# Side-chain changes in a minibinder against an Actinomycetes HTH tetR-type domain-containing protein

The target is an HTH tetR-type domain-containing protein from Actinomycetes, possibly a single domain of it.

Target sequence: MDQRLARGARTRRRIARHGVDVASLEGLEGLSIGRLATDLRLSKSGVQTLFKTKENLQLAVAEAAREAFTEAVIRPAGTAPPGPPGRVPPGCAR

Starting minibinder sequence: MEEYLRDLSPEEREEFLDKVEKFRNLARRLKRTPPSGNEETIREFTEEIDKFRIDDYLAALRELIEEDEEQ

Here is the predicted structure of the unmutated complex.
Amino acid sequence: MDQRLARGARTRRRIARHGVDVASLEGLEGLSIGRLATDLRLSKSGVQTLFKTKENLQLAVAEAAREAFTEAVIRPAGTAPPGPPGRVPPGCAR
Amino acid sequence: MEEYLRDLSPEEREEFLDKVEKFRNLARRLKRTPPSGNEETIREFTEEIDKFRIDDYLAALRELIEEDEEQ
Repeated sequence: MDQRLARGARTRRRIARHGVDVASLEGLEGLSIGRLATDLRLSKSGVQTLFKTKENLQLAVAEAAREAFTEAVIRPAGTAPPGPPGRVPPGCAR
Repeated sequence: MEEYLRDLSPEEREEFLDKVEKFRNLARRLKRTPPSGNEETIREFTEEIDKFRIDDYLAALRELIEEDEEQ
């Protein structure tokens, strides 16, 4: 397996996480392949190759934002996902 | 949840407020100007924000921060 694919996936994720910071301050209008390439000192063509379209970039940023919100806000505040169904219901003891 | 906020120092409350506001602002921006083709992912993100009851957290944090400033 070519290690270039693994390296590209790590770089893609780094770019998306930076995109969350940009979007949280400037909205989606601040997201562009050129802007993120400049911010991270990457070639514009390299970033274009990783995302291919503005739509894919925006999707990757939205997915990264959801993950970051969970780790940064939801988990520390103690909000847990619902547990599996099938817990002993109230009144199971007769 | 209120117990979590009371355990934070004044500095930690301000940092948490900033994080919560940034994610709320992002969710509002995505609702206002949704990118085409990504509506399902945007909806999932905004629904997670809504389930968290973010406005209640912001109100409680602001009251605690105001109390800190009065001391």

All structures and binding outcomes described here are computed predictions, not measurements.

## 1. K22F and R29N

In helix 2 of the starting binder, the initial baseline, Lys22 grazes target Ser24, while Arg29 hydrogen-bonds to the target's Leu25 backbone and lies against Glu26 and Gly27. The variant is predicted to be neutral and is not kept. Phe22 meets target Val20, Asp21 and Ser24. Asn29 bonds to the Ser24 backbone and keeps Gly27 but loses Glu26, and binder Phe23 gains target Ala72. Gains and losses may cancel.

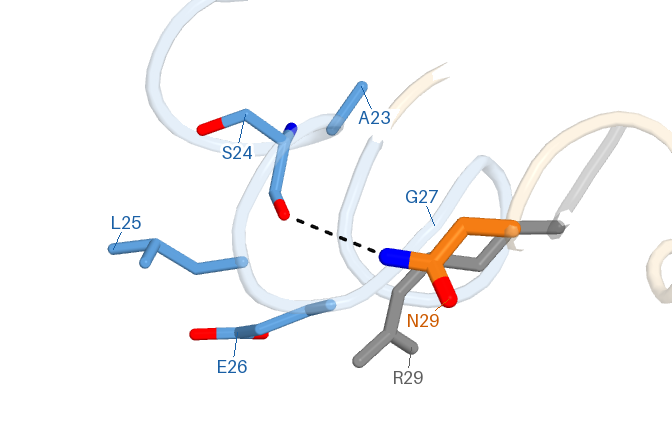
R29N beside target Ser24 to Gly27, with the old side chain gray, the new one orange and target residues blue. Dashes in these pictures mark polar contacts in a single prediction; only those that persist from model to model count as bonds in the text.

## 2. L30E

Binder Leu30, in helix 2, rests against target Leu28. The change is predicted to be deleterious, and leucine stays. The variant cannot be placed reliably on the target, plausibly because a charged carboxylate is a poor partner for a nonpolar leucine.

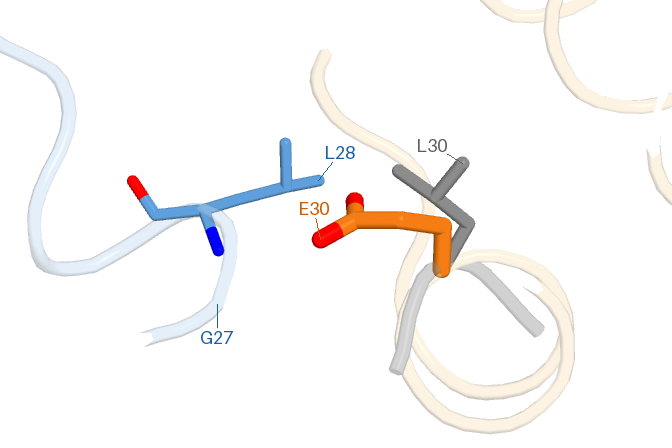
L30E, overlaid on the baseline pose, near target Gly27 and Leu28.

## 3. F45Y

Binder Phe45, in helix 3, contacts target Ala65, Arg66 and Phe69. The variant scores level with the baseline, which stands. Tyr45 keeps Ala65 and Arg66 but loses Phe69, so the hydroxyl seems tolerated without offering an advantage.

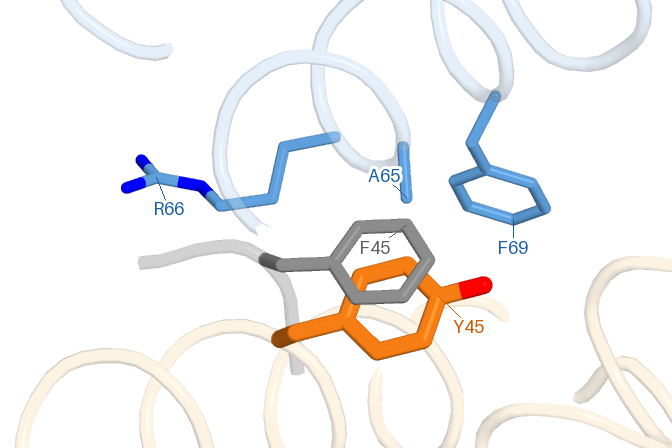
F45Y with target Ala65, Arg66 and Phe69.

## 4. F23H

Binder Phe23, in helix 2, sits against target Ala68, Phe69 and Val73. Histidine is predicted to diminish binding and is dropped. No dependable bound structure emerges, but the smaller, more polar ring probably suits this hydrophobic patch poorly.

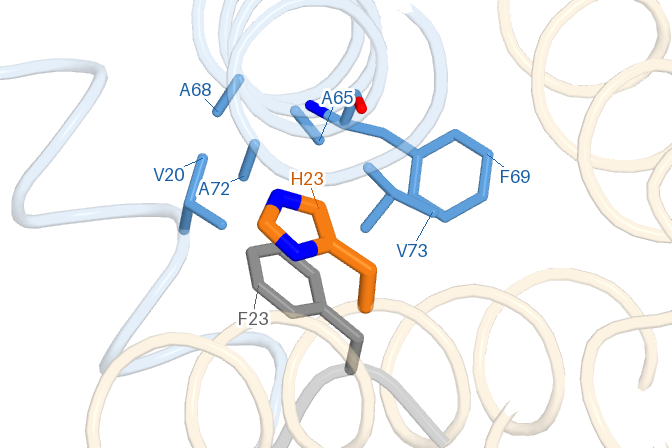
F23H with target Ala68, Phe69, Ala72 and Val73.

## 5. F23V, G37E and F52S

Besides Phe23, this variant alters binder Gly37, a loop residue without a steady contact, and Phe52 in helix 3, which touches target Phe69, Val73, Ile74 and Ala77. It scores below the baseline and is discarded. Its placement is uncertain. Removing both rings likely leaves target Phe69 and Val73 poorly covered, although no single change can be blamed.

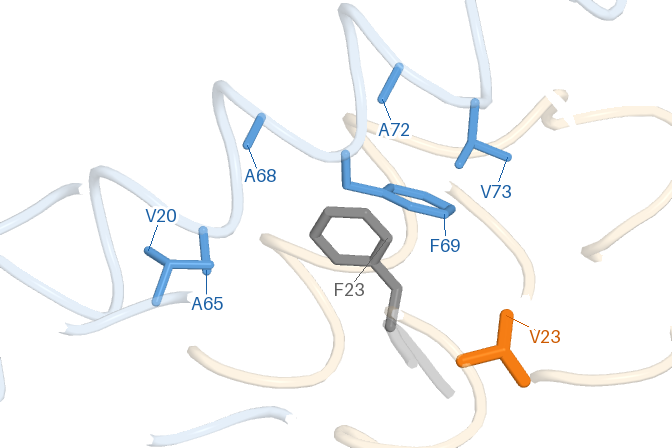
F23V, overlaid on the baseline pose, near target Ala68, Phe69 and Val73.

## 6. F23L, L26P and S36D

Binder Phe23 covers the patch around target Phe69, binder Leu26 in helix 2 meets target Ala23 and Ser24, and the binder's loop residue Ser36 brushes target Glu55. By the model, the variant is less likely to bind, so the baseline holds. Its contacts are unresolved. Proline may disrupt helix 2, and leucine may fill the space of Phe23 incompletely.

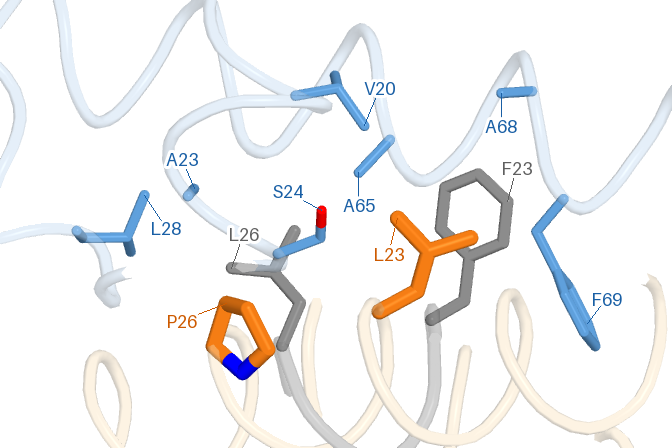
F23L and L26P with target Ala23, Ser24, Ala68 and Phe69.

## 7. Y4W, E48I and I49Q

Binder Tyr4, in helix 1, lies on target Pro76 and Ala77. In binder helix 3, Glu48 forms a salt bridge with target Arg66, and Ile49 touches target Phe69. The modelled interface deteriorates, and none of the changes is kept. The bound arrangement is unclear, but losing the charge pair and putting a polar amide beside Phe69 are both plausible costs.

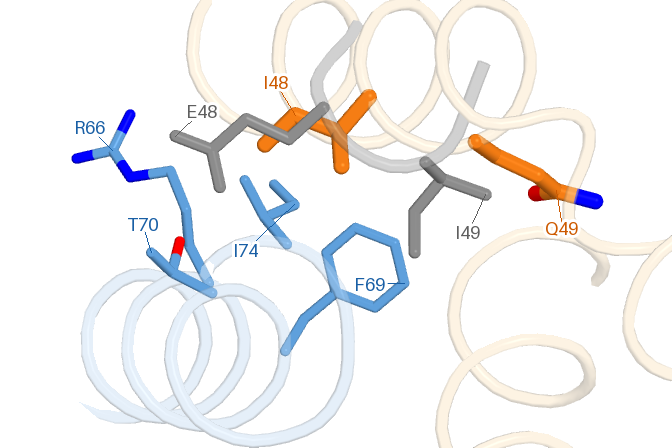
E48I and I49Q with target Arg66, Phe69, Thr70 and Ile74.

## 8. E21L, N38T and E44A

Binder Glu21, in helix 2, has no steady partner on the target. In binder helix 3, Asn38 hydrogen-bonds to the target's Glu55 backbone and touches Leu59, while Glu44 only skims target Arg66. The combination is predicted to be beneficial and becomes the baseline.

Thr38 gives up the hydrogen bond and fits against target Gln58 and Leu59, and Ala44 settles against Arg66. Leu21 makes no steady contact, and binder Arg29 loses target Glu26. Closer packing along helix 3 and alanine's preference for helices may explain the gain, but the contributions cannot be separated.

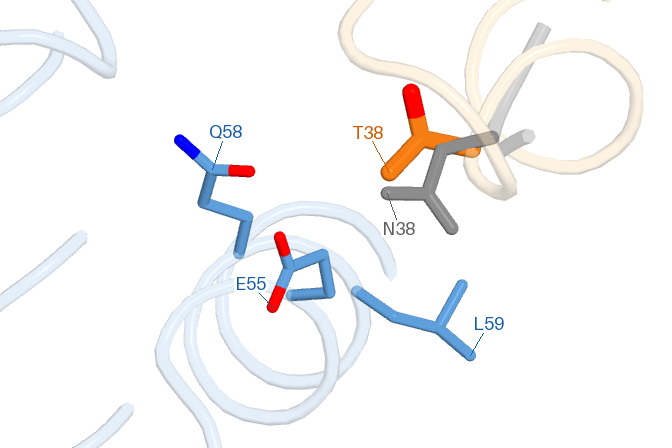
N38T with target Glu55, Gln58 and Leu59.

## 9. T38V, F45Y and R53Y

Binder Thr38 contacts target Gln58 and Leu59, and Phe45 contacts target Ala65, Arg66 and Phe69. Arg53, in a binder loop, has no steady contact. The variant scores below the baseline and is set aside. It yields no trustworthy complex. Because F45Y alone is neutral in variant 3, the cost may come from losing the Thr38 hydroxyl, from replacing Arg53, or from the combination.

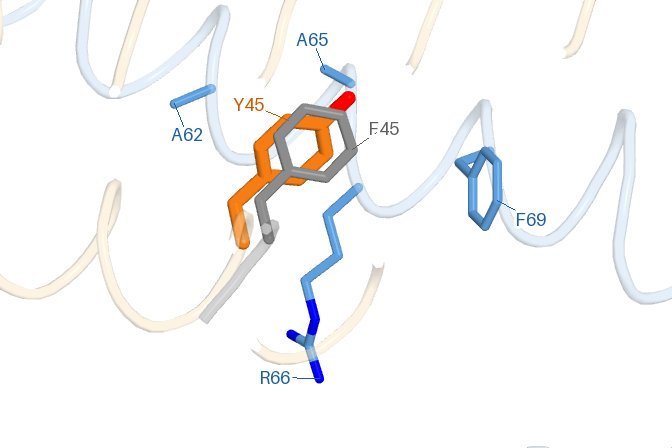
F45Y with target Ala62, Ala65, Arg66 and Phe69.

## 10. F16Y

Binder Phe16, in helix 2, leans on target Val73. The change is predicted to be neutral and is not adopted. Tyr16 preserves that contact and adds a hydrogen bond to the Val73 backbone, which may only repay the cost of taking the hydroxyl out of water.

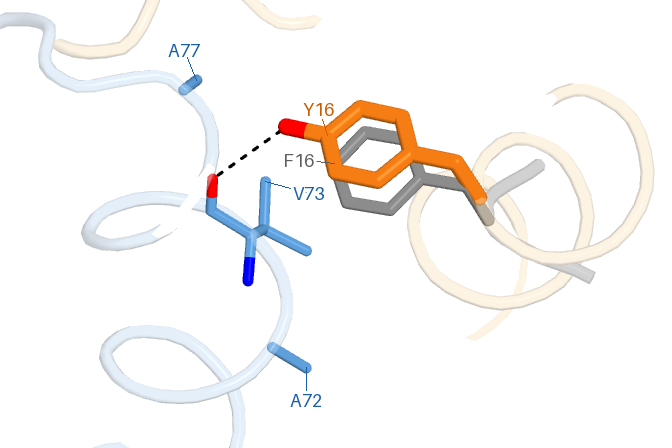
F16Y with target Ala72, Val73 and Ala77.

## 11. Y4P

Binder Tyr4 touches target Pro76 and Ala77. With proline, the design is about as likely to bind, by the model, and the baseline is unchanged. Pro4 keeps only Ala77, while binder Phe23 gains target Ala72 and binder Arg29 gains target Leu25 and Glu26. These contacts may compensate, and proline is generally easier to accommodate near the start of a helix.

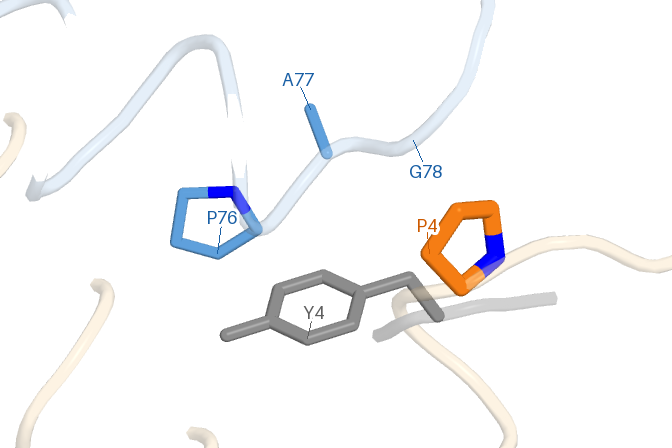
Y4P with target Pro76, Ala77 and Gly78.

## 12. F16Y, R53G and Y57A

Binder Phe16 meets target Val73, binder Arg53 lacks a steady contact, and Tyr57 in binder helix 4 touches target Ala77. The variant scores about the same as the baseline and is not carried forward. Tyr16 again bonds to the Val73 backbone. Ala57 no longer reaches Ala77, but binder Met1 now does, suggesting that the Tyr57 contact is replaceable.

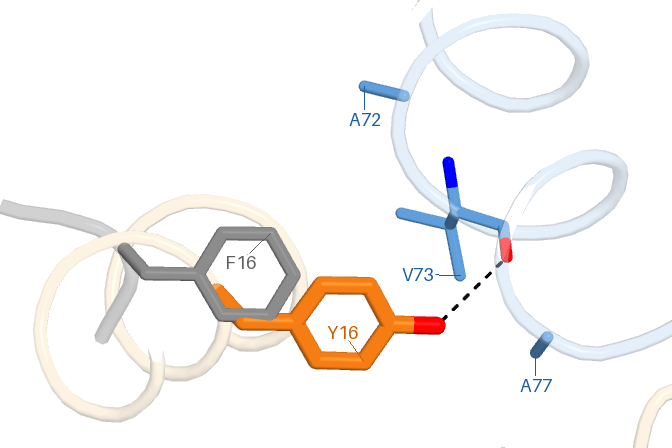
F16Y beside target Ala72, Val73 and Ala77.

## 13. K22R and I54F

In the baseline, binder Lys22 forms a salt bridge with target Asp21 and touches Ser24, while Ile54 in binder helix 4 contacts target Phe69. The pair is predicted to diminish binding and is dropped. The model finds no reliable placement, so contacts do not explain the loss. Arginine keeps the charge but alters the shape, and a ring at position 54 might crowd Phe69.

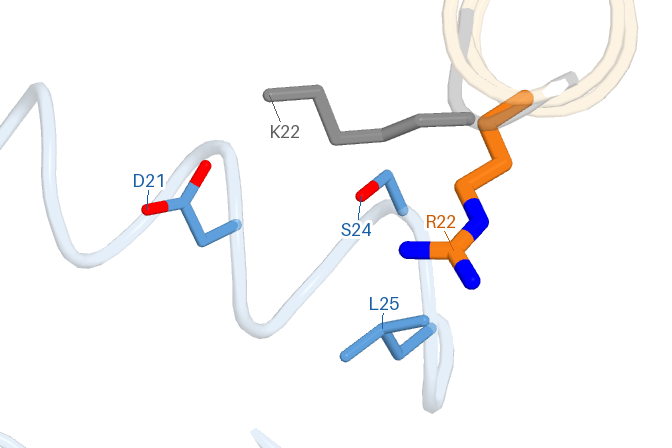
K22R with target Asp21, Ser24 and Leu25.

## 14. Y4F, E48Y and F52L

Binder Tyr4 lies on target Pro76 and Ala77, binder Glu48 rests against target Arg66 in a salt bridge, and binder Phe52 spans target Phe69, Val73, Ile74 and Ala77. The variant scores far below the baseline, which is retained. New contacts cannot be assigned with confidence. Since position 4 tolerates even proline, the lost charge at 48 and the lost ring at 52 are the likelier causes.

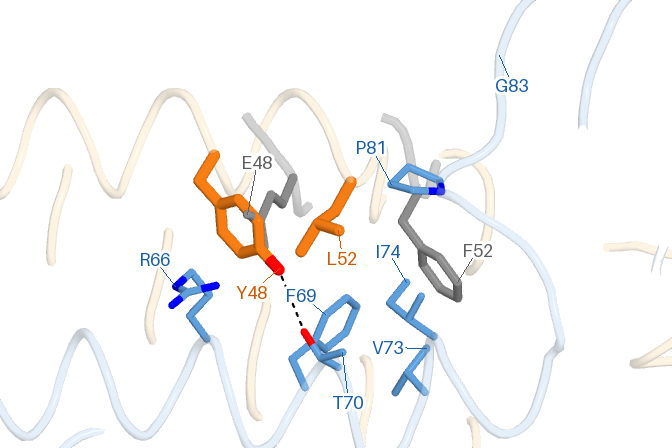
F52L and E48Y with target Arg66, Phe69, Val73 and Ile74.

## 15. F16Y and E48D

Binder Phe16 touches target Val73, and binder Glu48 pairs with target Arg66. The modelled interface improves, and both changes enter the baseline.

Tyr16 adds its hydrogen bond to the Val73 backbone. Asp48 keeps the salt bridge and packing with Arg66 and also meets target Phe69, while binder Arg29 regains target Glu26. F16Y alone is neutral in variant 10, which points to the shorter acid fitting more snugly, either by itself or together with Tyr16.

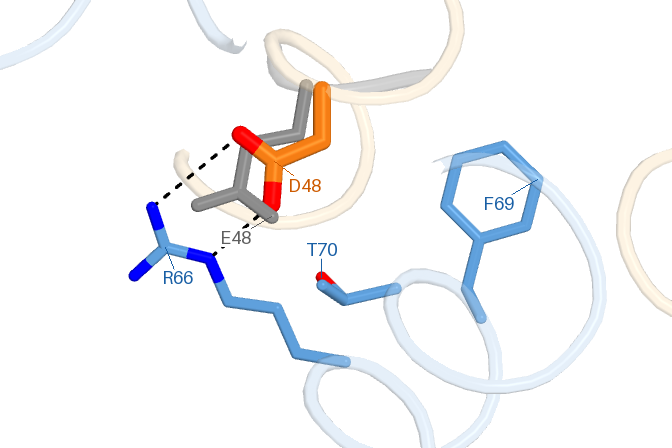
E48D with target Arg66, Phe69 and Thr70.

## 16. K22F

Binder Lys22 pairs with target Asp21 and lies against Ser24. Phenylalanine is predicted to boost binding greatly, and the variant becomes the baseline.

Phe22 forgoes the salt bridge and covers target Val20 and Ser24, and binder Arg29 gains a hydrogen bond to the Ser24 backbone. Burying nonpolar surface is probably worth more here than the charge pair. Variant 1 also contains K22F yet is neutral, so either R29N masks the benefit there or the benefit depends on the changes adopted since.

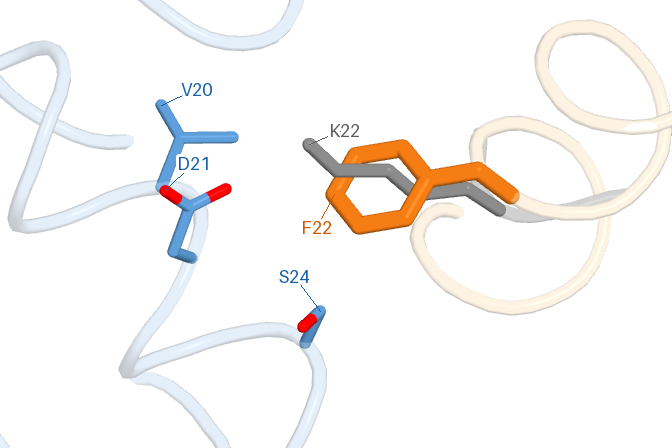
K22F with target Val20, Asp21 and Ser24.

## Final design and target preferences

The best design is variant 16, which carries F16Y, E21L, K22F, N38T, E44A and E48D. It scores far above the starting design, and its interface is predicted with confidence.

Final sequence: MEEYLRDLSPEEREEYLDKVLFFRNLARRLKRTPPSGTEETIRAFTEDIDKFRIDDYLAALRELIEEDEEQ

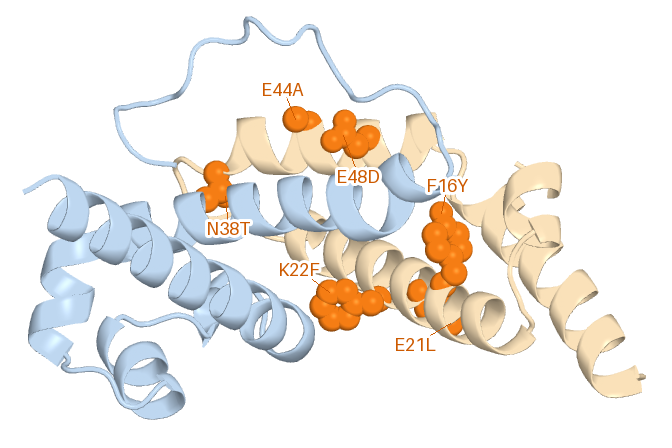
The final complex, with the target pale blue, the binder pale orange and side chains that differ from the start as orange spheres.

The predictions favor hydrophobic cover over target Phe69 and Val73, supplied by binder Phe23, Phe45 and Phe52 with support from Tyr16, Val20, Ile49 and Ile54. They also favor nonpolar partners for target Val20, Ser24 and Leu28, namely binder Phe22, Leu26 and Leu30. Target Arg66 appears best matched by an acid at binder position 48, preferably aspartate alongside Tyr16. The compact Thr38 and Ala44 are favored as part of a group with Leu21, while binder positions 4 and 57 seem permissive.

The clearest changes to avoid, by the model, are histidine at 23 and glutamate at 30, which bring polarity to nonpolar contacts. Evidence from combined changes also argues, less firmly, against proline within helix 2, smaller side chains at 23 or 52, and removing the negative charge at 48.